The starting design is an antibody Fv modelled against a Cyanovirin-N domain-containing protein from Alternaria, with both its heavy chain (HC) and light chain (LC) resting on a patch of target loops and strands.

Target sequence: MQFSTTALAIISAFIASSNAAGTLSFTISTCSACSTASGCLIERLENLPANRCIRIFDGNKSLVITAVANPSCKVNLFTSSDCSESETPEVHQKIGVCDEFSPKNSYMITC

Starting design: VH: QVQLVQSGAEVKKPGASVKVSCKAFGYNISDVDIHWVRQAPGQGLEWVGWIKIDNGGTNYAQKFQGRVTMTRDTSISTAYMELSRLRSDDTAVYYCARSGWGSYTSNIWGQGTMVTVSS VL: DIQMTQSPSSVSASVGDRVTIACRASESIGAFLNWYQQRPGKAPQLLIYAADILLSGVPSRFSGSGSGTDFTLTINSLQPEDFATYYCQQDKGDPATFGGGTKLEIK

Folding the sequences together gives this model.
Amino acid sequence: MQFSTTALAIISAFIASSNAAGTLSFTISTCSACSTASGCLIERLENLPANRCIRIFDGNKSLVITAVANPSCKVNLFTSSDCSESETPEVHQKIGVCDEFSPKNSYMITC
Amino acid sequence: QVQLVQSGAEVKKPGASVKVSCKAFGYNISDVDIHWVRQAPGQGLEWVGWIKIDNGGTNYAQKFQGRVTMTRDTSISTAYMELSRLRSDDTAVYYCARSGWGSYTSNIWGQGTMVTVSS
Amino acid sequence: DIQMTQSPSSVSASVGDRVTIACRASESIGAFLNWYQQRPGKAPQLLIYAADILLSGVPSRFSGSGSGTDFTLTINSLQPEDFATYYCQQDKGDPATFGGGTKLEIK
Repeated sequence: MQFSTTALAIISAFIASSNAAGTLSFTISTCSACSTASGCLIERLENLPANRCIRIFDGNKSLVITAVANPSCKVNLFTSSDCSESETPEVHQKIGVCDEFSPKNSYMITC
Repeated sequence: QVQLVQSGAEVKKPGASVKVSCKAFGYNISDVDIHWVRQAPGQGLEWVGWIKIDNGGTNYAQKFQGRVTMTRDTSISTAYMELSRLRSDDTAVYYCARSGWGSYTSNIWGQGTMVTVSS
Repeated sequence: DIQMTQSPSSVSASVGDRVTIACRASESIGAFLNWYQQRPGKAPQLLIYAADILLSGVPSRFSGSGSGTDFTLTINSLQPEDFATYYCQQDKGDPATFGGGTKLEIK
């Protein structure tokens, strides 16, 4: 009785090819501490694609990552408006942890 | 809930100025940017400019440079757009909108302010 | 300024139809392209940003595609509430510029 190496490789290829890379969700607040208090604006950003530069105009102060497709997915915050390759972004990766940040002008999800 | 409420309709003569207000309710305006977009009757949308509420920094479309001034009063959660030397082709509905984490404008728009310029 | 050309200027369709609206930029704008819906007498509302990302709460029958200079908004299985005017808008450069609009009318 022998396992088919072809069947295992097919299973592995299907698993690898079935994942949507770069899916991450987060909630942002215009207030510190991810506050939902009166006067705070809350925005839910769900199932975002990876490797897409997205421009920011709000001065939000805090975020919490609510879901990731895999543990390596992270939010990269940029002071440039175009996710400049020459800029080292501010990285946020912890799920369920409220993180505060300084003003930014673009972001990108990477995994 | 959260909203932007604009000042009422204005009728002006050519050469005059108009100042439109945009007041935020349900949140602190000081941490958001406000965009202004206009729409002439039966026409499309035209971006006028934006103001960063926290520091008062502005960026205007070149068409409006020298005629538009955007200001804010954070103590009353209000942004303003003033357009000077009005002419008949400035007749339009003027919208304010809050920008979010996606574009120059967001899903939070004022109701619009009709400005009519006629002799 | 980056000019945005939108086509068609109007389209008549029936409930349940599939509609495609095109938008072309005068120079490459990457994926910095947004789509808005405006119902008569109402302010515009954002549907799609970054070319293909649906704003939260937008029905999945809406989709966007494209990058560079050529972009498409598709509405699958039109509903009565979808009869409105649609605008594309670039936010790569200042000024942010809009397409001329596409009026979607009931047949």

Numbering is sequential along each chain, and residues without an HC or LC label belong to the target. The HC surrounds Phe57, pairs HC Arg98 with Asp58, and sets HC Trp101 among hydrophobic residues including Ile28, Leu45 and Ile56. The LC covers the stretch from Arg52 to Arg55. These structures, and every gain, loss or tie below, are computed rather than measured. Each mutant is compared with the parent sequence, meaning the best design so far.

The first mutant combines HC G26Y and HC S103R and ranks about level with the parent sequence. HC Tyr26 finds no lasting partner. HC Arg103 forms a salt bridge with Asp58 but also approaches the positive Arg55, while the pose shifts and backbone hydrogen bonds to Gly39 and Gly59 disappear. Gains and losses may cancel, and neither swap is kept.

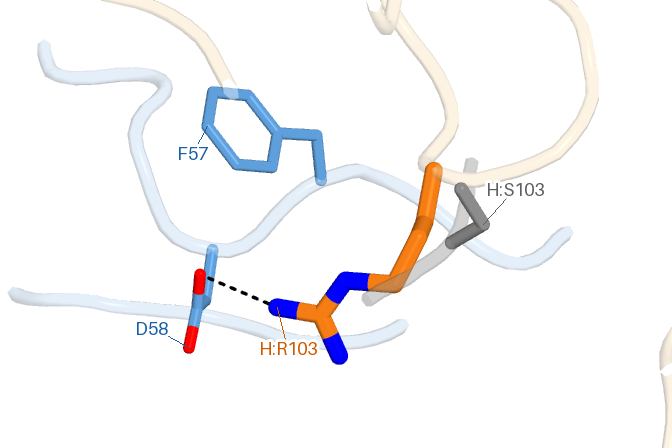
HC S103R near Phe57 and Asp58, with the old side chain gray, the new one orange and target residues blue. The close-ups each come from a single predicted structure, whose polar contacts are dashed; some don't hold up in repeat predictions, and the text doesn't count them.

With HC I53H, the Fv is predicted to bind more tightly. The isoleucine in CDR-H2 makes no consistent contact, whereas histidine lies against Asp58 and Gly59, and HC Trp50 now meets Phe57. A flat, polar ring plausibly suits this loop better than a branched hydrocarbon. This mutant becomes the parent sequence.

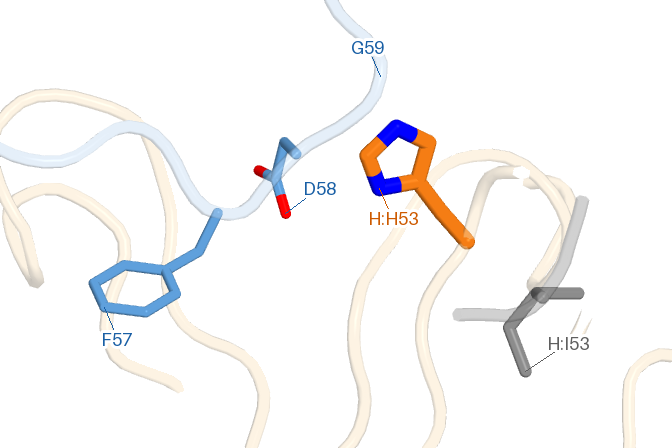
HC I53H with Phe57, Asp58 and Gly59.

Pairing HC R98F with LC D52E gives weaker predicted binding. HC Phe98 still touches Leu41 but cannot replace the arginine's salt bridge to Asp58, while LC Glu52 preserves the bridge to Arg52. The lost charge pair is the likelier cause, though the swaps are not tested apart. Both are dropped.

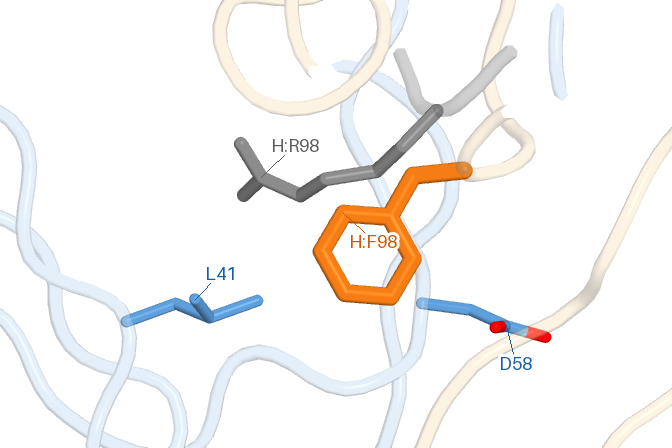
HC R98F with Leu41 and Asp58.

A mutant carrying LC D91Y and LC D94K scores below the parent sequence. LC Tyr91 retains the backbone hydrogen bond to Arg55 and adds packing there, but LC Phe32 loses its hold on that arginine and LC Ala50 its bond to Arg52. LC Lys94 makes no stable contact. Removing two acids near Arg55 may also worsen the charge match.

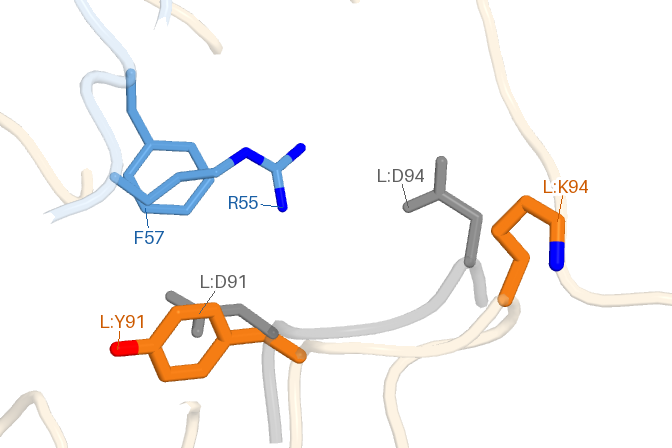
LC D91Y and LC D94K with Arg55 and Phe57.

LC A31H together with LC A96F ranks better. LC His31 rests against Arg52, which the alanine only grazes, and LC Phe96 reaches from CDR-L3 to both Arg55 and Phe57. Rings offer broad faces to arginine and aromatic side chains, so both may fill space that alanine leaves empty. The two swaps enter the parent sequence.

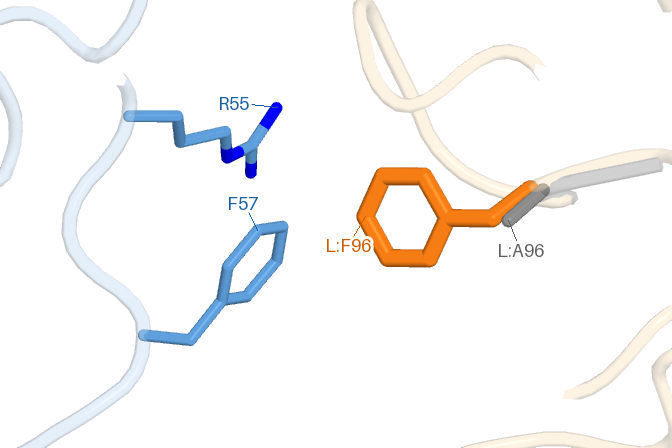
LC A96F with Arg55 and Phe57.

The single swap LC F96S weakens predicted binding. Serine loses the packing on Arg55 and Phe57, and the backbone hydrogen bond from LC Lys92 to Arg55 goes too. Since no other residue is changed, this supports a contribution from the phenylalanine itself, which stays.

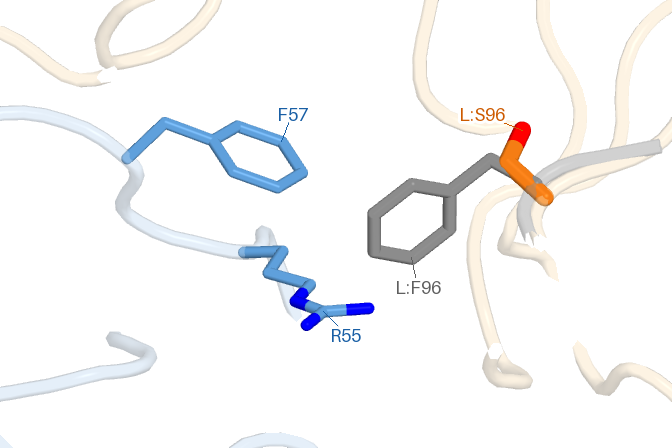
LC F96S with Arg55 and Phe57.

Combining LC H31Y with LC F96P yields a mutant that ranks worse. LC Tyr31 meets Arg52 as histidine does, but proline gives up the contacts with Arg55 and Phe57. The missing ring at LC position 96 again seems responsible, despite a new salt bridge between LC Asp94 and Arg55.

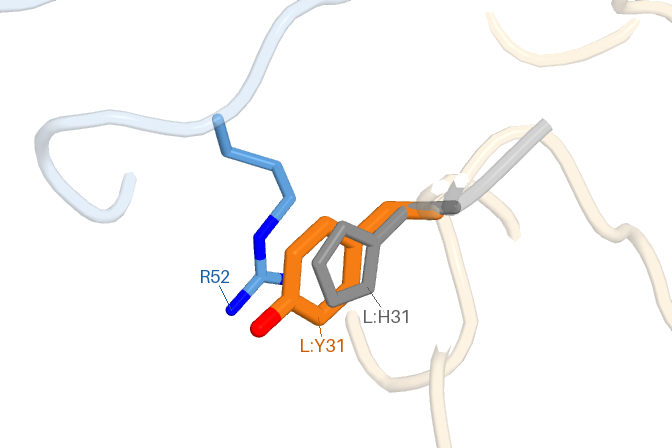
LC H31Y with Arg52.

The mutant with HC G100M and LC F96S scores far below the parent sequence. HC Gly100 makes a main-chain hydrogen bond with Phe57, whereas methionine merely brushes Glu43. The pose moves, and HC Asp31 and HC Asp33 lose their backbone bonds to the target. The drop exceeds that of LC F96S alone, suggesting that this turn of CDR-H3 has little room for a long side chain.

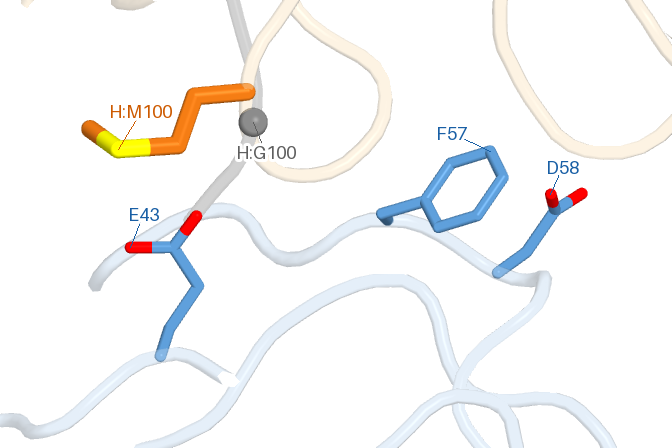
HC G100M with Glu43, Phe57 and Asp58.

Predicted binding is weaker with HC D33L. Leucine still lies against Phe57, but the main-chain hydrogen bond to that residue is lost, as is its contact with HC Trp50. A more hydrophobic side chain is not automatically an advantage beside an aromatic ring, and here it may disturb its neighbours.

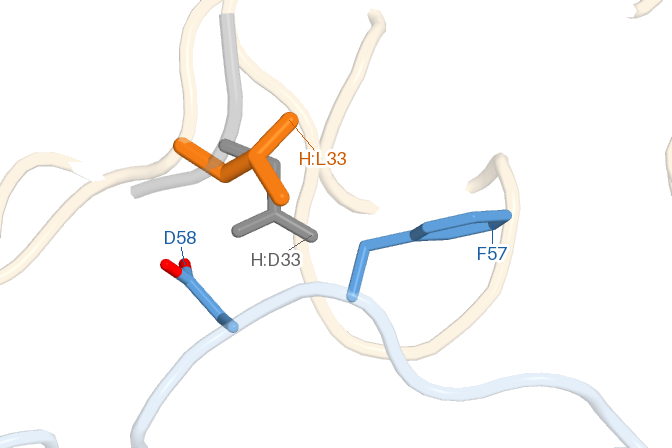
HC D33L with Phe57 and Asp58.

An Fv bearing HC W101L and LC Y49R is predicted to bind more tightly. HC Leu101 keeps the contacts with Ile28, Leu45 and Ile56, gives up Asn60, and gains a backbone hydrogen bond to Glu43. LC Arg49 loses the tyrosine's contact with Ile54, and HC Asp33 moves its hydrogen bonding from Phe57 to Asp58. The smaller leucine may seat CDR-H3 better, but neither swap can be credited alone. Both are carried forward.

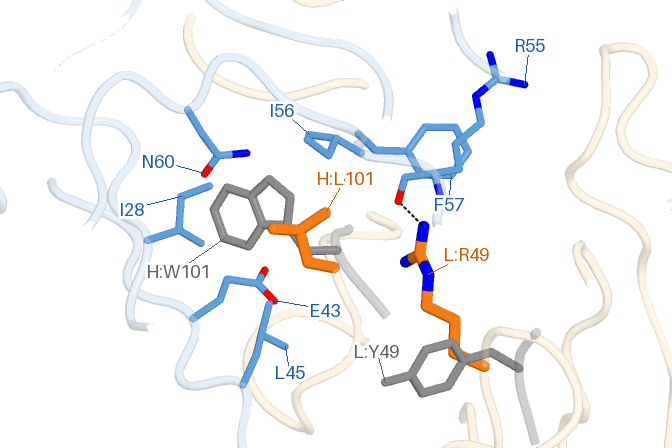
HC W101L and LC Y49R with Ile28, Glu43, Leu45, Ile56 and nearby target residues.

HC V32F plus HC S106A ranks far worse. HC Val32 sits against Asp58, while the bulkier phenylalanine meets Leu41 and Phe57 in a shifted pose that detaches HC Asp31 from Thr30 and Gly59. HC Ala106 lacks the hydroxyl that bonds to Glu43. Crowding, the lost bond or both could explain the fall.

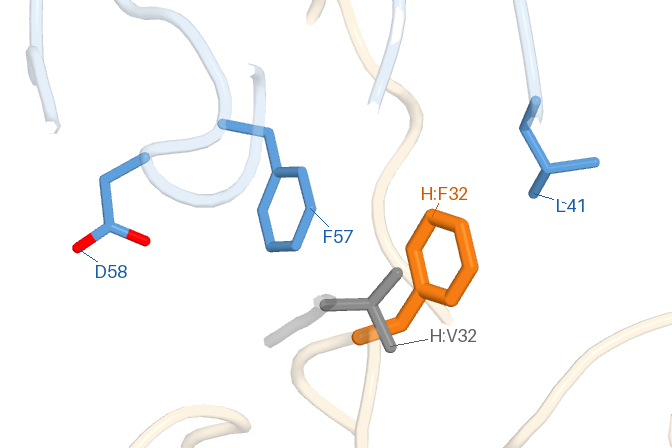
HC V32F with Leu41, Phe57 and Asp58.

HC D31T leaves predicted binding essentially unchanged. Threonine reproduces the aspartate's packing on Thr30 and its main-chain bond with Gly59, neither of which requires a charge. The parent sequence keeps the aspartate.

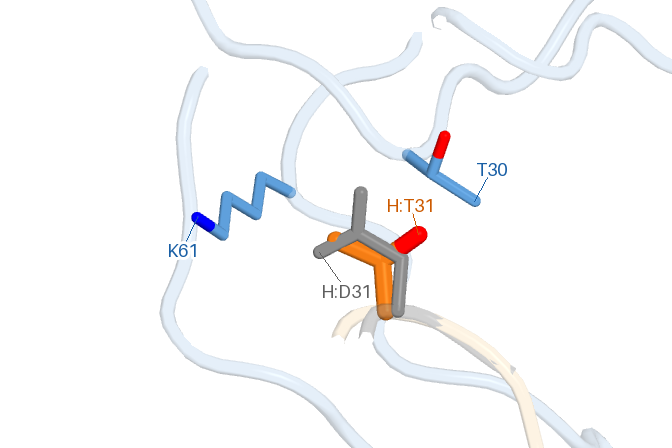
HC D31T with Thr30 and Lys61.

The combination of HC S99Y and LC R49W scores about the same as the parent sequence. HC Tyr99 touches Phe57 as serine does, and LC Trp49 gains contacts with Leu45, Leu48 and Ile54. Meanwhile HC Arg98 loses a salt bridge that it makes to Glu43 in the parent sequence, perhaps offsetting the added packing. Neither swap is adopted.

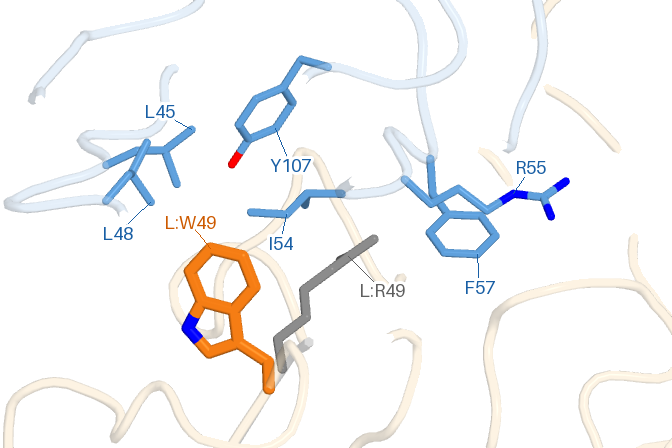
LC R49W with Leu45, Leu48, Ile54 and nearby target residues.

With HC D33G and HC S103F, the Fv is predicted to bind far more weakly. Glycine loses the aspartate's hydrogen bonds with Asp58, and HC Ser99 leaves Phe57, although HC Phe103 picks up Leu45. Taken with HC D33L, this suggests that the aspartate helps align CDR-H1 on the target loop, but a cost from the phenylalanine cannot be excluded.

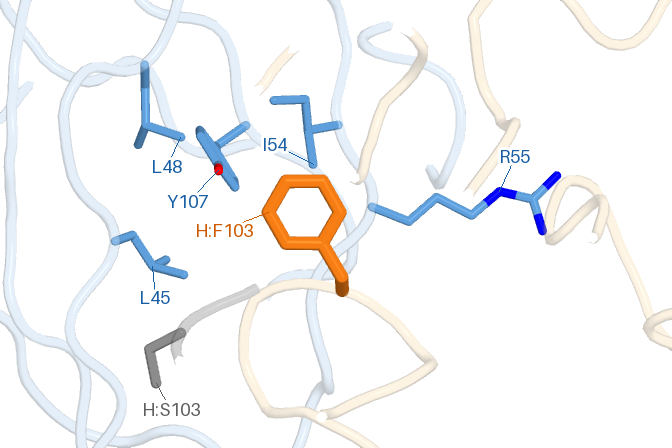
HC S103F with Leu45, Leu48, Ile54, Arg55 and Tyr107, with the old binder overlaid on the new pose.

HC Y27N joined with LC F32P scores far below the parent sequence. HC Asn27 keeps the tyrosine's contact with Leu41 but not with Gly39. LC Phe32 spans Cys53, Ile54, Arg55 and Asp82, none of which proline engages, and the bond from LC Asp91 to Arg55 also breaks. Losing that broad aromatic contact is probably the larger cost, though it is not isolated.

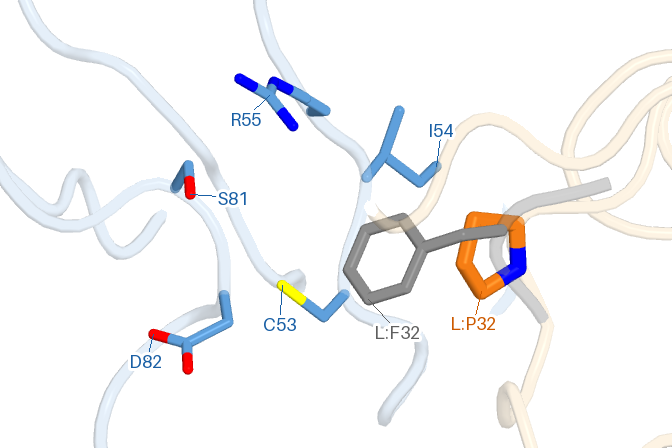
LC F32P with Cys53, Ile54, Arg55, Ser81 and Asp82.

The HC G102D mutant ranks worse. Where glycine only skims Glu43, aspartate makes a backbone hydrogen bond to it and touches Ile56, while HC Asp33 loses its bond to the Asp58 backbone. These contacts do not clearly explain the result, although another acid near Glu43 may be unfavourable.

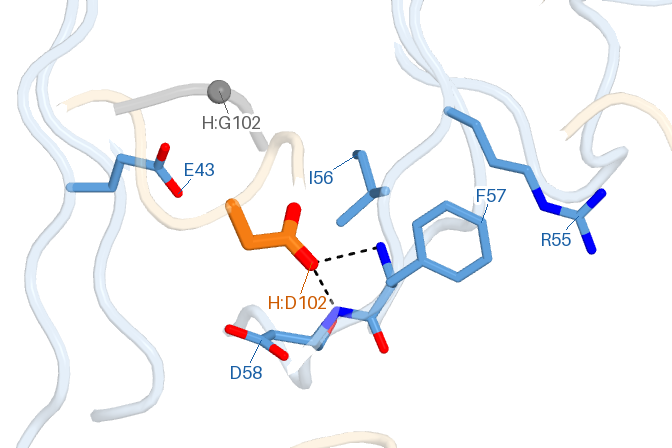
HC G102D with Glu43, Arg55, Ile56, Phe57 and Asp58, with the old binder overlaid on the new pose.

The best design overall carries HC I53H and W101L with LC A31H, Y49R and A96F. It ranks far better than the starting design, and its interface is predicted with confidence.

Final design: VH: QVQLVQSGAEVKKPGASVKVSCKAFGYNISDVDIHWVRQAPGQGLEWVGWIKHDNGGTNYAQKFQGRVTMTRDTSISTAYMELSRLRSDDTAVYYCARSGLGSYTSNIWGQGTMVTVSS VL: DIQMTQSPSSVSASVGDRVTIACRASESIGHFLNWYQQRPGKAPQLLIRAADILLSGVPSRFSGSGSGTDFTLTINSLQPEDFATYYCQQDKGDPFTFGGGTKLEIK

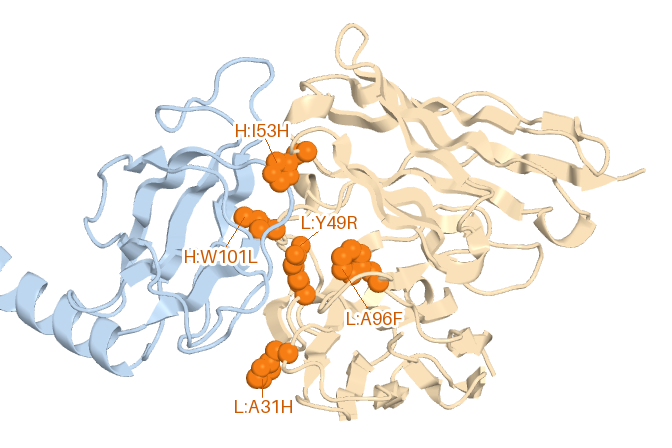
The whole final complex, with the target pale blue, the binder pale orange and side chains that differ from the start as orange spheres.

Against this target, the predictions favor a binder that covers the loop from Arg52 to Gly59 with rings and backbone hydrogen bonds. On the LC, that means phenylalanines at positions 32 and 96 around Arg55, accompanied by LC His31 and an acid at LC position 52 facing Arg52. On the HC, they favor histidine at 53 against Asp58 and Gly59, a hydrogen-bonding aspartate at 33, and arginine at 98 to pair with Asp58 and Glu43. A hydrophobic residue at HC position 101, leucine in the best design, covers Ile28, Leu45 and Ile56.

The predictions also favor keeping glycine at HC positions 100 and 102 and, less certainly, HC Val32, HC Ser106 and the CDR-L3 acids near Arg55. HC position 31 and LC position 49 appear more tolerant. The swaps to avoid are those that strip the LC rings, remove a charge partner, or add bulk that pulls CDR-H1 off its backbone hydrogen bonds, since a new contact need not repay those it displaces.